An aspartate stands out on the surface studied here, a negative charge beside a run of helical leucines and isoleucines. The target is an OmpA-like domain-containing protein from Burkholderia, possibly just one domain of it, and the binder is a 91-residue miniprotein. All structures and binding changes below are computed, not measured.

Target sequence: MVKGPACIALAFFSAGTFACSPVHTLDVSFERDSAKVPGDELIRLANWAIDLQLKYPNLDRTSVGGLAEADERQPRVLAQQRAESVKGLLVTLGLGRAPIDVDARLYQSHHLNGVPDNGRRVEIDFLPACPHECPCQGK

Starting binder: LEEELRKLKKQYKRLTKRLIKFFLNQGNDDDDEFDDDDDDDDDDEFFEEIMEIPEKAANGLDDEDKRIFLSIVQRMKYKFKSQYKKLKRKA

Structure prediction before any mutation:
């Protein structure tokens, strides 16, 4: 009694139900001990968000990760304030139509290859909705 | 097609008003503070008239905030006009 129907069901579940849409990232830089988005960074952020919304009318989610360096004043508070400042701008710019997740952490300064970076930033990950299966990777 | 063009104009109007409120520190917890009137067939006048309102609001800002605001809104106007013309050509 061989029906071969089980093989089809397995392929259906393993067909990459994960998000295949390209993730778009932006890092927003901050001055030391400040949660105010600098003017040129605000321009960059706004232009980035507007372009994405024109390209992707359907949103899935956005992640906002605030960072602070351990030697900044009240660094866990500062990291959270940086993330909240950026989230507020994203809501203003219309990205609040989909969930925006916020977290905050201390920057761990051990960069693997001596690549210069710093913990005075917010990392944004924007994921547009993919209305079909994972065709976004084949584009 | 006419519905997509109206939606694009509404999005531009919403964003412009939100940016004005943000730079004037008036809060932005209400995101639907606009009317739905579609008021013209002259696309260039629509985008320019909306821009004129932001410029009047910008006169209350210091020079740095004014620079930031105008840079965003002028590029936004260009991008929305370009998208609007692309949609119109596909009609």
């Amino acid at each position: 009694m061989v029906k071969g129907p089980a093989c089809i069901a397995l392929a259906f579940f393993s067909a990459g139900t994960f998000a295949c849409s390209p993730v778009h990232t932006l890092d927003v830089s901050f001055e030391r001990d400040s949660a105010k988005v600098p003017g040129d960074e605000l321009i960059r952020l706004a232009n980035w968000a507007i372009d994405l919304q024109l390209k992707y009318p359907n949103l899935d989610r956005t992640s906002v990760g605030g960072l602070a360096e351990a030697d900044e004043r009240q660094p866990r508070v500062l990291a959270q304030q940086r993330a909240e400042s950026v989230k507020g701008l994203l809501v203003t710019l219309g990205l609040g139509r989909a969930p925006i997740d916020v977290d905050a952490r201390l920057y761990q300064s051990h960069h693997l290859n001596g690549v210069p970076d710093n913990g005075r930033r917010v990392e944004i990950d924007f994921l547009p909705a993919c209305p079909h299966e994972c065709p976004c990777q084949g584009k | 097609l006419e519905e997509e063009l109206r939606k694009l104009k509404k999005q531009y109007k919403r964003l412009t008003k939100r940016l004005i409120k943000f730079f004037l520190n008036q809060g932005n917890d209400d995101d639907d503070e606009f009317d739905d009137d579609d008021d013209d067939d002259d696309d260039d006048e629509f985008f320019e008239e909306i821009m004129e309102i932001p410029e009047k609001a910008a006169n209350g800002l210091d020079d740095e905030d004014k620079r930031i605001f105008l840079s965003i809104v002028q590029r936004m106007k260009y991008k929305f006009k370009s998208q609007y013309k692309k949609l119109k050509r596909k009609a």

That aspartate is the target's Asp51, and it forms salt bridges with Arg75 and Lys79 on the binder's third helix. The same helix lies along the target from Gly39 to Leu54, while the binder's first helix meets target residues Leu89 to Leu93. Each design changes the best binder so far, called the working design, and is compared with it.

## Design 1: positions 18 and 22

Changing arginine 18 to valine and phenylalanine 22 to glycine is likely to be highly detrimental to binding. Arg18 hydrogen-bonds to the backbone of target Val91 and touches Thr92, while Phe22 rests on target Leu89 and Thr92. The variant has no reliable docked arrangement. Valine's side chain cannot hydrogen-bond and glycine offers no packing surface, but their effects cannot be separated. Both are dropped.

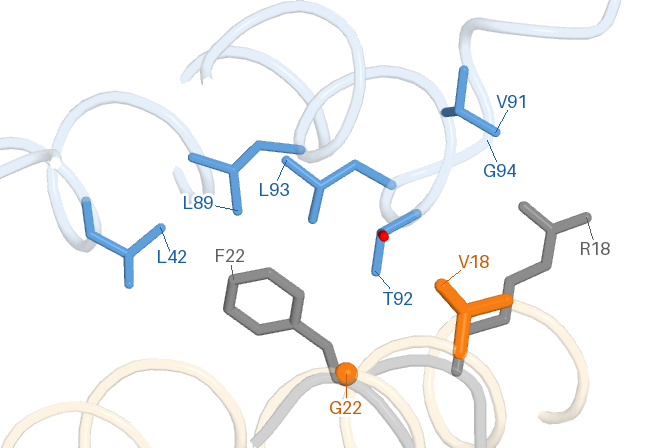
Arginine 18 to valine and phenylalanine 22 to glycine, overlaid on the earlier pose near target Leu89, Val91 and Thr92, with old side chains gray, new ones orange and target residues blue. Here and below, any dashes link polar atoms that lie close in one sampled model; only those that persist from model to model count as bonds in the text.

## Design 2: position 79

Lysine 79 to glycine produces much looser predicted binding than the working design. The salt bridge to target Asp51 is no longer possible, and the binder finds no convincing placement. Lost charge pairing probably matters, though glycine may also weaken the helix. Lys79 stays.

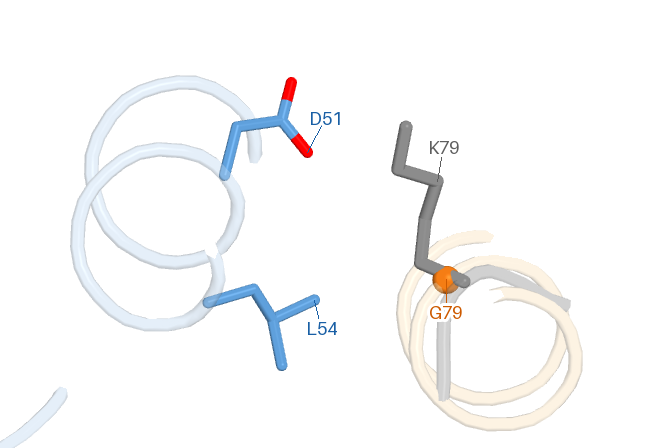
Lysine 79 to glycine, overlaid on the earlier pose beside target Asp51 and Leu54.

## Design 3: position 72

As a result of changing isoleucine 72 to arginine, much predicted affinity is lost. Ile72 sits against target Ile43 and Ala46, and with arginine the docking becomes uncertain. A long, charged side chain seems ill suited to this nonpolar spot, where it would have to shed water. Ile72 stays.

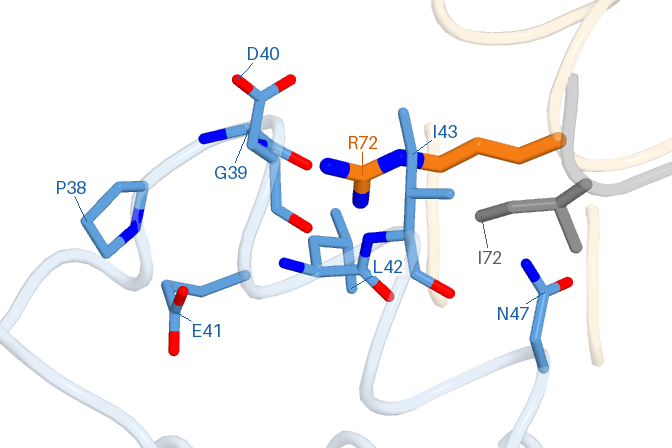
Arginine in place of isoleucine 72, overlaid on the earlier pose near target Leu42, Ile43 and Asn47.

## Design 4: position 18

With arginine 18 changed to asparagine, predicted binding goes up. The hydrogen bond moves from the backbone of target Val91 to that of Thr92, and packing against Thr92 persists. A short amide may make such a bond with less loss of freedom than a flexible arginine. This becomes the working design.

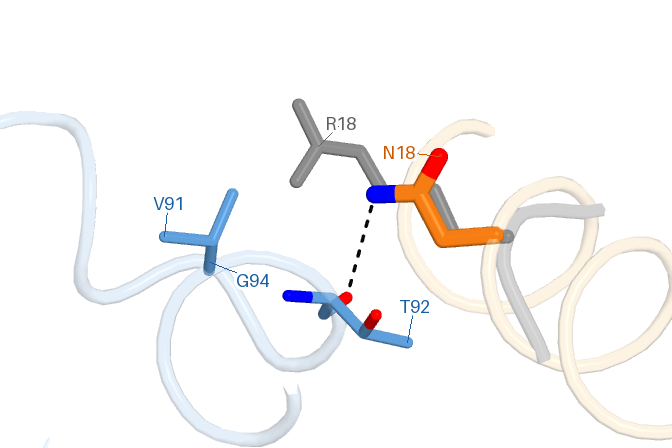
Arginine 18 to asparagine, with target Val91, Thr92 and Gly94.

## Design 5: position 22

For the phenylalanine 22 to tyrosine variant, modelled affinity improves. The ring keeps target Leu89 but leaves Thr92, and the binder's Ile72 now also reaches target Leu42. The added hydroxyl has no identified partner, so the benefit may come from a small shift in how the helices sit. Tyr22 is carried forward.

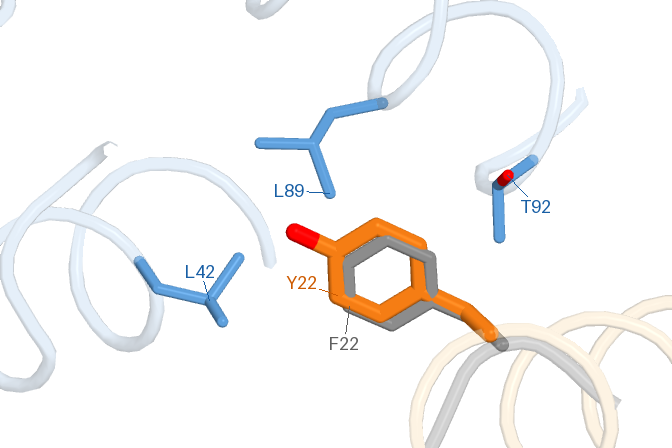
Phenylalanine 22 to tyrosine, with target Leu42, Leu89 and Thr92.

## Design 6: positions 68 and 76

Changing isoleucine 68 to tyrosine and methionine 76 to phenylalanine is expected to harm binding greatly. Tyr68 retains target Gly39 and Ile43 but loses Leu42. Phe76 keeps target Ile50 and adds Ala46 and Leu93, and the binder's Lys79 also meets Ile50. However, the binder loses Asn18's hydrogen bond and Arg75's salt bridge. The bulky rings may together push polar partners out of register. Neither is kept.

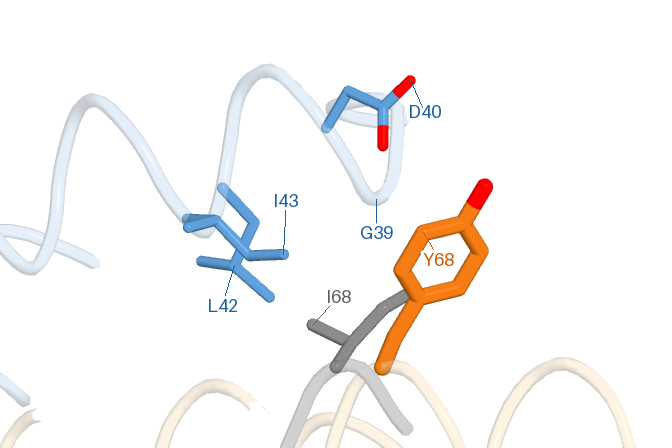
Isoleucine 68 to tyrosine, with target Gly39, Asp40, Leu42 and Ile43.

## Design 7: position 11

Glutamine 11 to leucine gives looser computed binding. Gln11, on the first helix, only grazes target Gln53 and Arg97, and leucine grazes Gln53 alone. Farther off, the binder's Ile72 loses target Leu42. Such faint local contacts do not readily explain the decline. Gln11 stays.

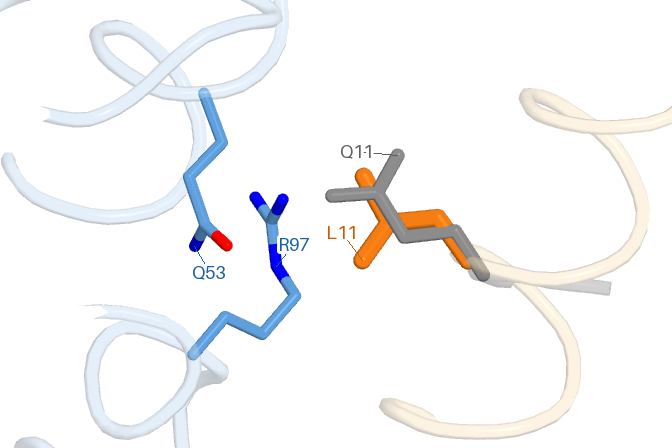
Glutamine 11 to leucine, with target Gln53 and Arg97.

## Design 8: positions 15 and 75

Changing leucine 15 to alanine and arginine 75 to glutamate costs a great deal of predicted affinity. Leu15 lies against target Leu93, whereas alanine just brushes Thr92. Glu75 gives up the salt bridge to target Asp51 and hardly reaches Asn47. The binder's Asn18 loses its hydrogen bond, although its Leu19 and Lys79 gain packing. Lost hydrophobic cover and repulsion from Asp51 are both plausible causes. The pair is dropped.

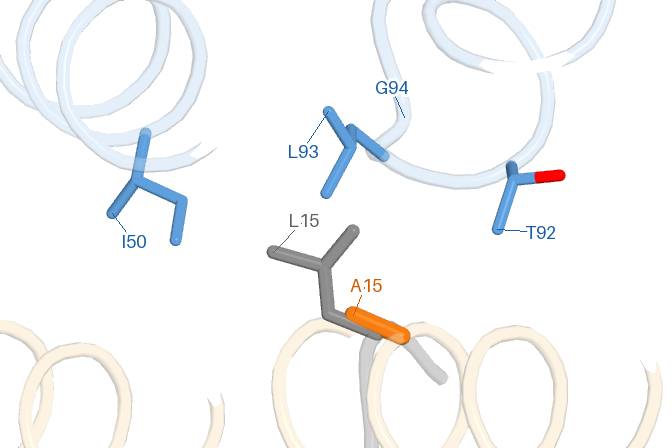
Leucine 15 to alanine, with target Ile50, Thr92 and Leu93.

## Design 9: positions 22 and 83

With tyrosine 22 changed to histidine and glutamine 83 to leucine, predicted binding goes down. His22 still touches target Leu89, and Leu83 touches target Leu54 as glutamine did, but the binder's Ile72 slips off target Leu42. The smaller, more polar ring may seat the binder less well, though neither change is tested alone. The working design stands.

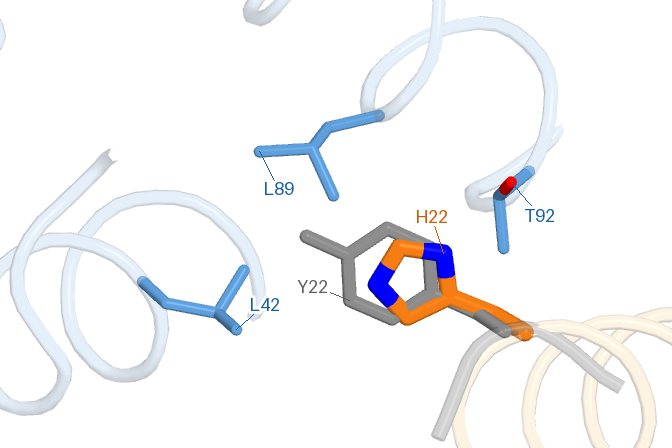
Tyrosine 22 to histidine, with target Leu42, Leu89 and Thr92.

## Design 10: position 80

For the phenylalanine 80 to valine variant, computed affinity declines steeply. The ring covers target Leu54, which valine scarcely reaches. The binder's Lys79 picks up contact with that leucine, while its Ile72 loses target Leu42. Valine is nonpolar but apparently too short for the gap. Phe80 stays.

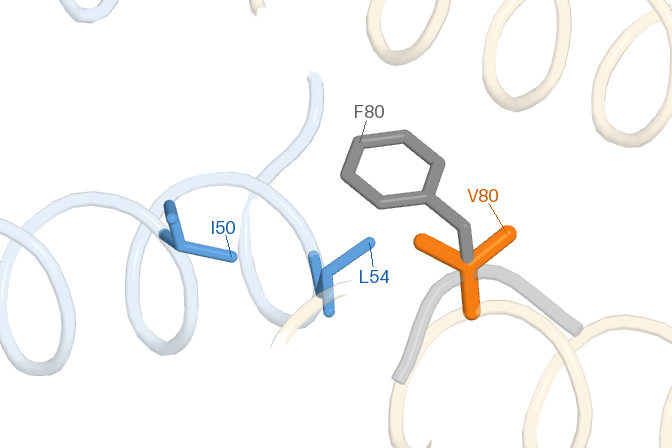
Phenylalanine 80 to valine, with target Ile50 and Leu54.

## Design 11: position 71

Serine 71 to lysine is likely to be detrimental to binding. Serine only skims target Ile43 in the working design, and lysine packs against it. The binder's Lys79 packs against target Asp51, while Arg75 loses its bridge there. The extra packing may not repay placing a charge beside a nonpolar residue. Lysine is not kept.

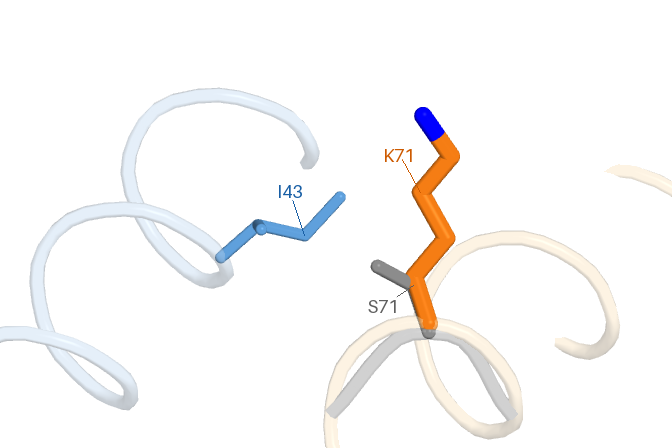
Serine 71 to lysine, with target Ile43.

## Design 12: position 19

Leucine 19 to alanine produces looser modelled binding. Leu19 lightly touches target Thr92 and Leu93, and alanine keeps only the touch on Thr92. The binder's Lys79 gains target Ile50, but its Ile72 loses target Leu42. Leu19 may support the neighboring contact residues more than it grips the target itself. It stays.

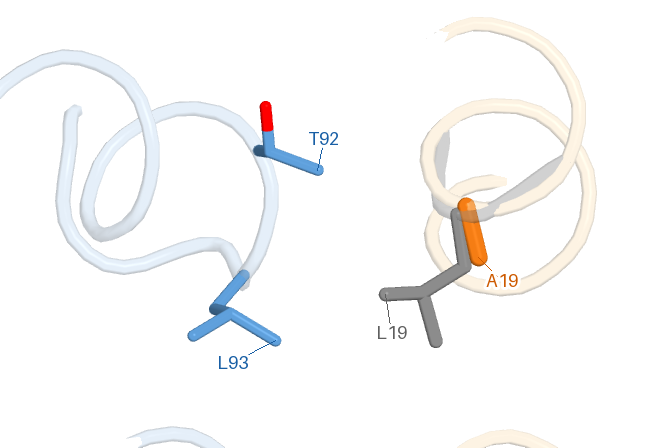
Leucine 19 to alanine, with target Thr92 and Leu93.

## Design 13: positions 1 and 71

As a result of changing leucine 1 to serine and serine 71 to threonine, predicted affinity is gained. Position 1 has no lasting target contact in either form, while Thr71 packs against target Ile43. The binder's Lys79 settles onto target Asn47, Ile50 and Asp51, as Arg75 gives up its packing on Asn47 and its salt bridge.

Threonine's added methyl, which brings packing without lysine's charge, is a plausible but unisolated cause. Arg75's bridge disappears with either replacement at position 71, so its loss does not explain their opposite outcomes. Both changes enter the working design.

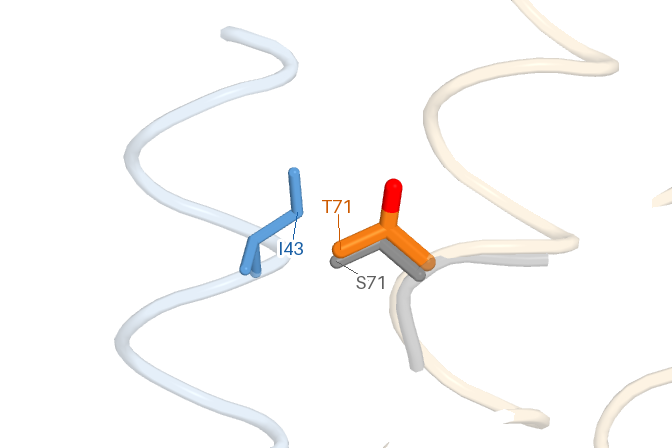
Serine 71 to threonine, with target Ile43.

## Design 14: position 75

With arginine 75 changed to glutamine, predicted binding is essentially flat. Arg75 now only brushes target Ile43 and Asn47, and glutamine hydrogen-bonds to Asn47. That bond may simply replace one made with water. The working design keeps arginine.

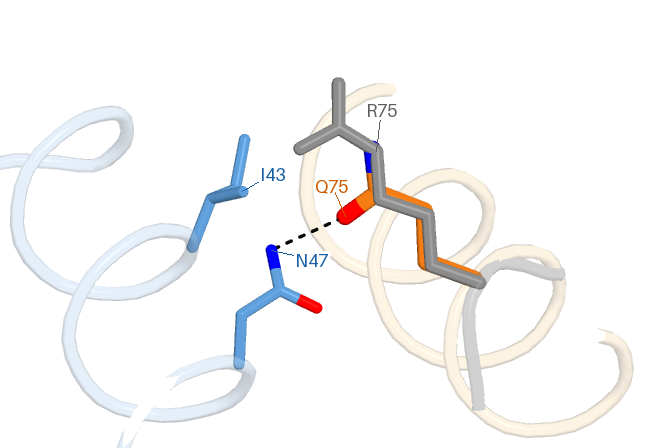
Arginine 75 to glutamine, with target Ile43 and Asn47.

## Design 15: positions 39 and 75

For the variant with aspartate 39 changed to glutamate and arginine 75 to glutamine, modelled affinity holds steady. The binder's residue 39 lies in an acidic loop and has no persistent target contact before or after. Gln75 again bonds to target Asn47, and the result matches that of glutamine alone. Neither change is adopted.

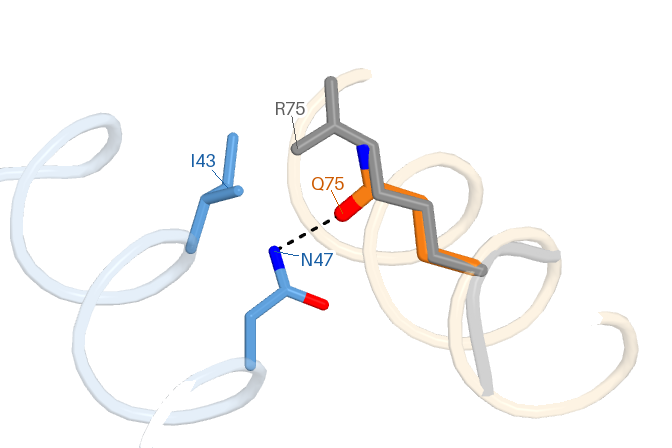
Arginine 75 to glutamine in design 15, beside target Ile43 and Asn47.

## Design 16: position 11

Glutamine 11 to leucine, made on the current working design, is likely to be neutral for binding. Gln11 grazes target Gln53, Leu54 and Arg97, and leucine only Gln53. The predicted penalty seen in design 7 does not recur, so the effect of this peripheral change may depend on the rest of the binder. Gln11 is retained.

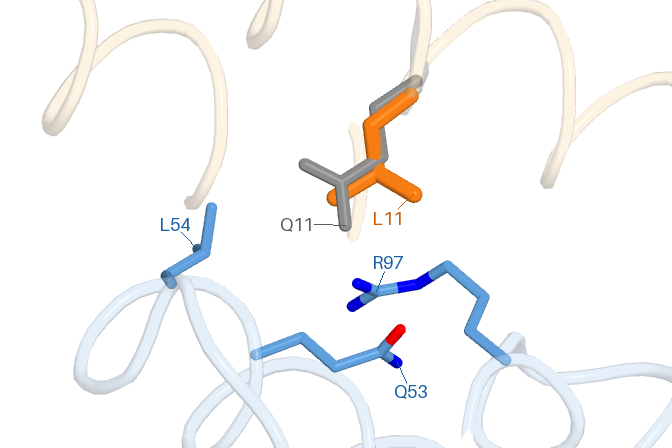
Glutamine 11 to leucine, with target Gln53, Leu54 and Arg97.

## Design 17: positions 42 and 75

Changing aspartate 42 to glutamate and arginine 75 to glutamine produces roughly equivalent computed binding. The binder's residue 42, also in the acidic loop, holds no stable contact with the target in either form. Gln75 once more trades arginine's faint contacts for a hydrogen bond to target Asn47. The working design is unchanged.

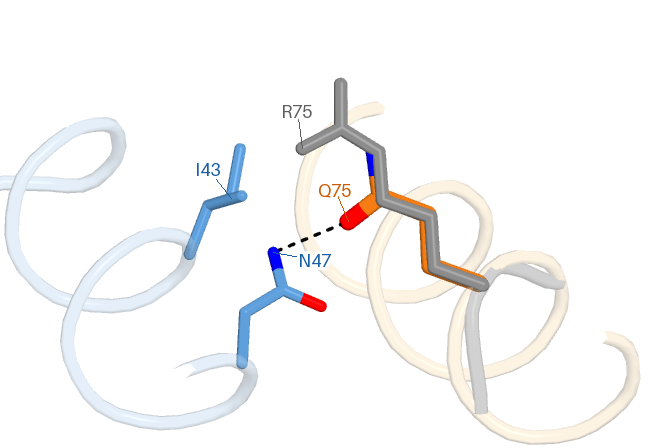
Arginine 75 to glutamine in design 17, beside target Ile43 and Asn47.

## Design 18: position 80

Changing phenylalanine 80 to leucine brings a large loss of predicted affinity. Like valine, leucine makes only glancing contact with target Leu54, where the ring packs. Hydrophobicity alone appears insufficient without phenylalanine's reach and broad face. Phe80 stays.

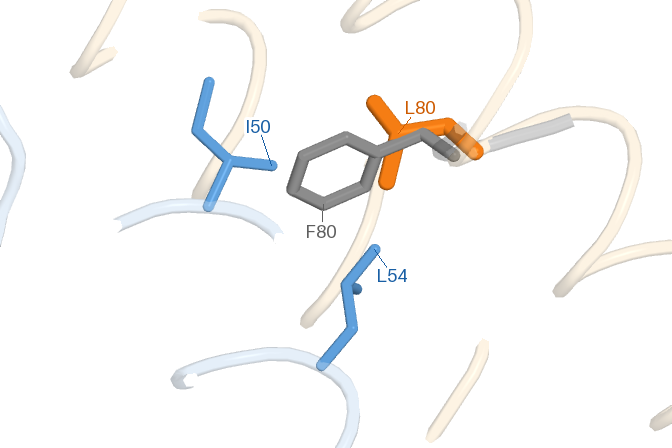
Phenylalanine 80 to leucine, with target Ile50 and Leu54.

## What the target favors

The best binder overall is design 13, which carries Ser1, Asn18, Tyr22 and Thr71. It is predicted to bind far better than the start, with a confidently modelled interface.

Final binder: SEEELRKLKKQYKRLTKNLIKYFLNQGNDDDDEFDDDDDDDDDDEFFEEIMEIPEKAANGLDDEDKRIFLTIVQRMKYKFKSQYKKLKRKA

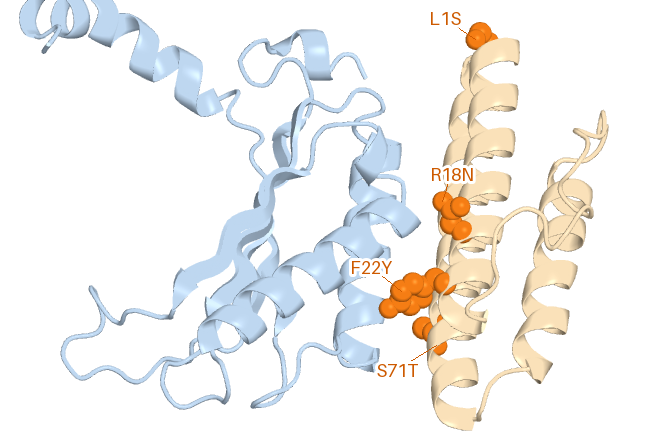
The final complex, with the target pale blue, the binder pale orange and side chains that differ from the start as orange spheres.

On the binder's third helix, the predictions favor a nonpolar strip. Ile68, Thr71 and Ile72 cover the target's patch of Gly39, Leu42, Ile43 and Ala46. The binder's Met76 meets target Ile50, and its aromatic Phe80 covers target Leu54 alongside Gln83. Positive charges flank this strip, with the binder's Lys79 paired to target Asp51 and its Arg67 to target Asp40, although position 67 is never varied. In the final setting, binder position 75 accepts arginine or glutamine.

On the first helix, the predictions favor a short amide at position 18 for the backbone of target Thr92, and tyrosine at position 22 against target Leu89. The binder's Leu15 and Phe23 cover target Leu93 and Leu42, and its Leu19 is worth keeping despite its light contact.

The predictions argue against long, positively charged side chains at binder positions 71 and 72, removing Lys79, and shrinking Phe80 to leucine or valine. They also disfavor bulky rings at 68 and 76 together, and alanine at 15 combined with glutamate at 75. An added contact does not guarantee better predicted binding, so each change needs judging by its effect on the whole interface.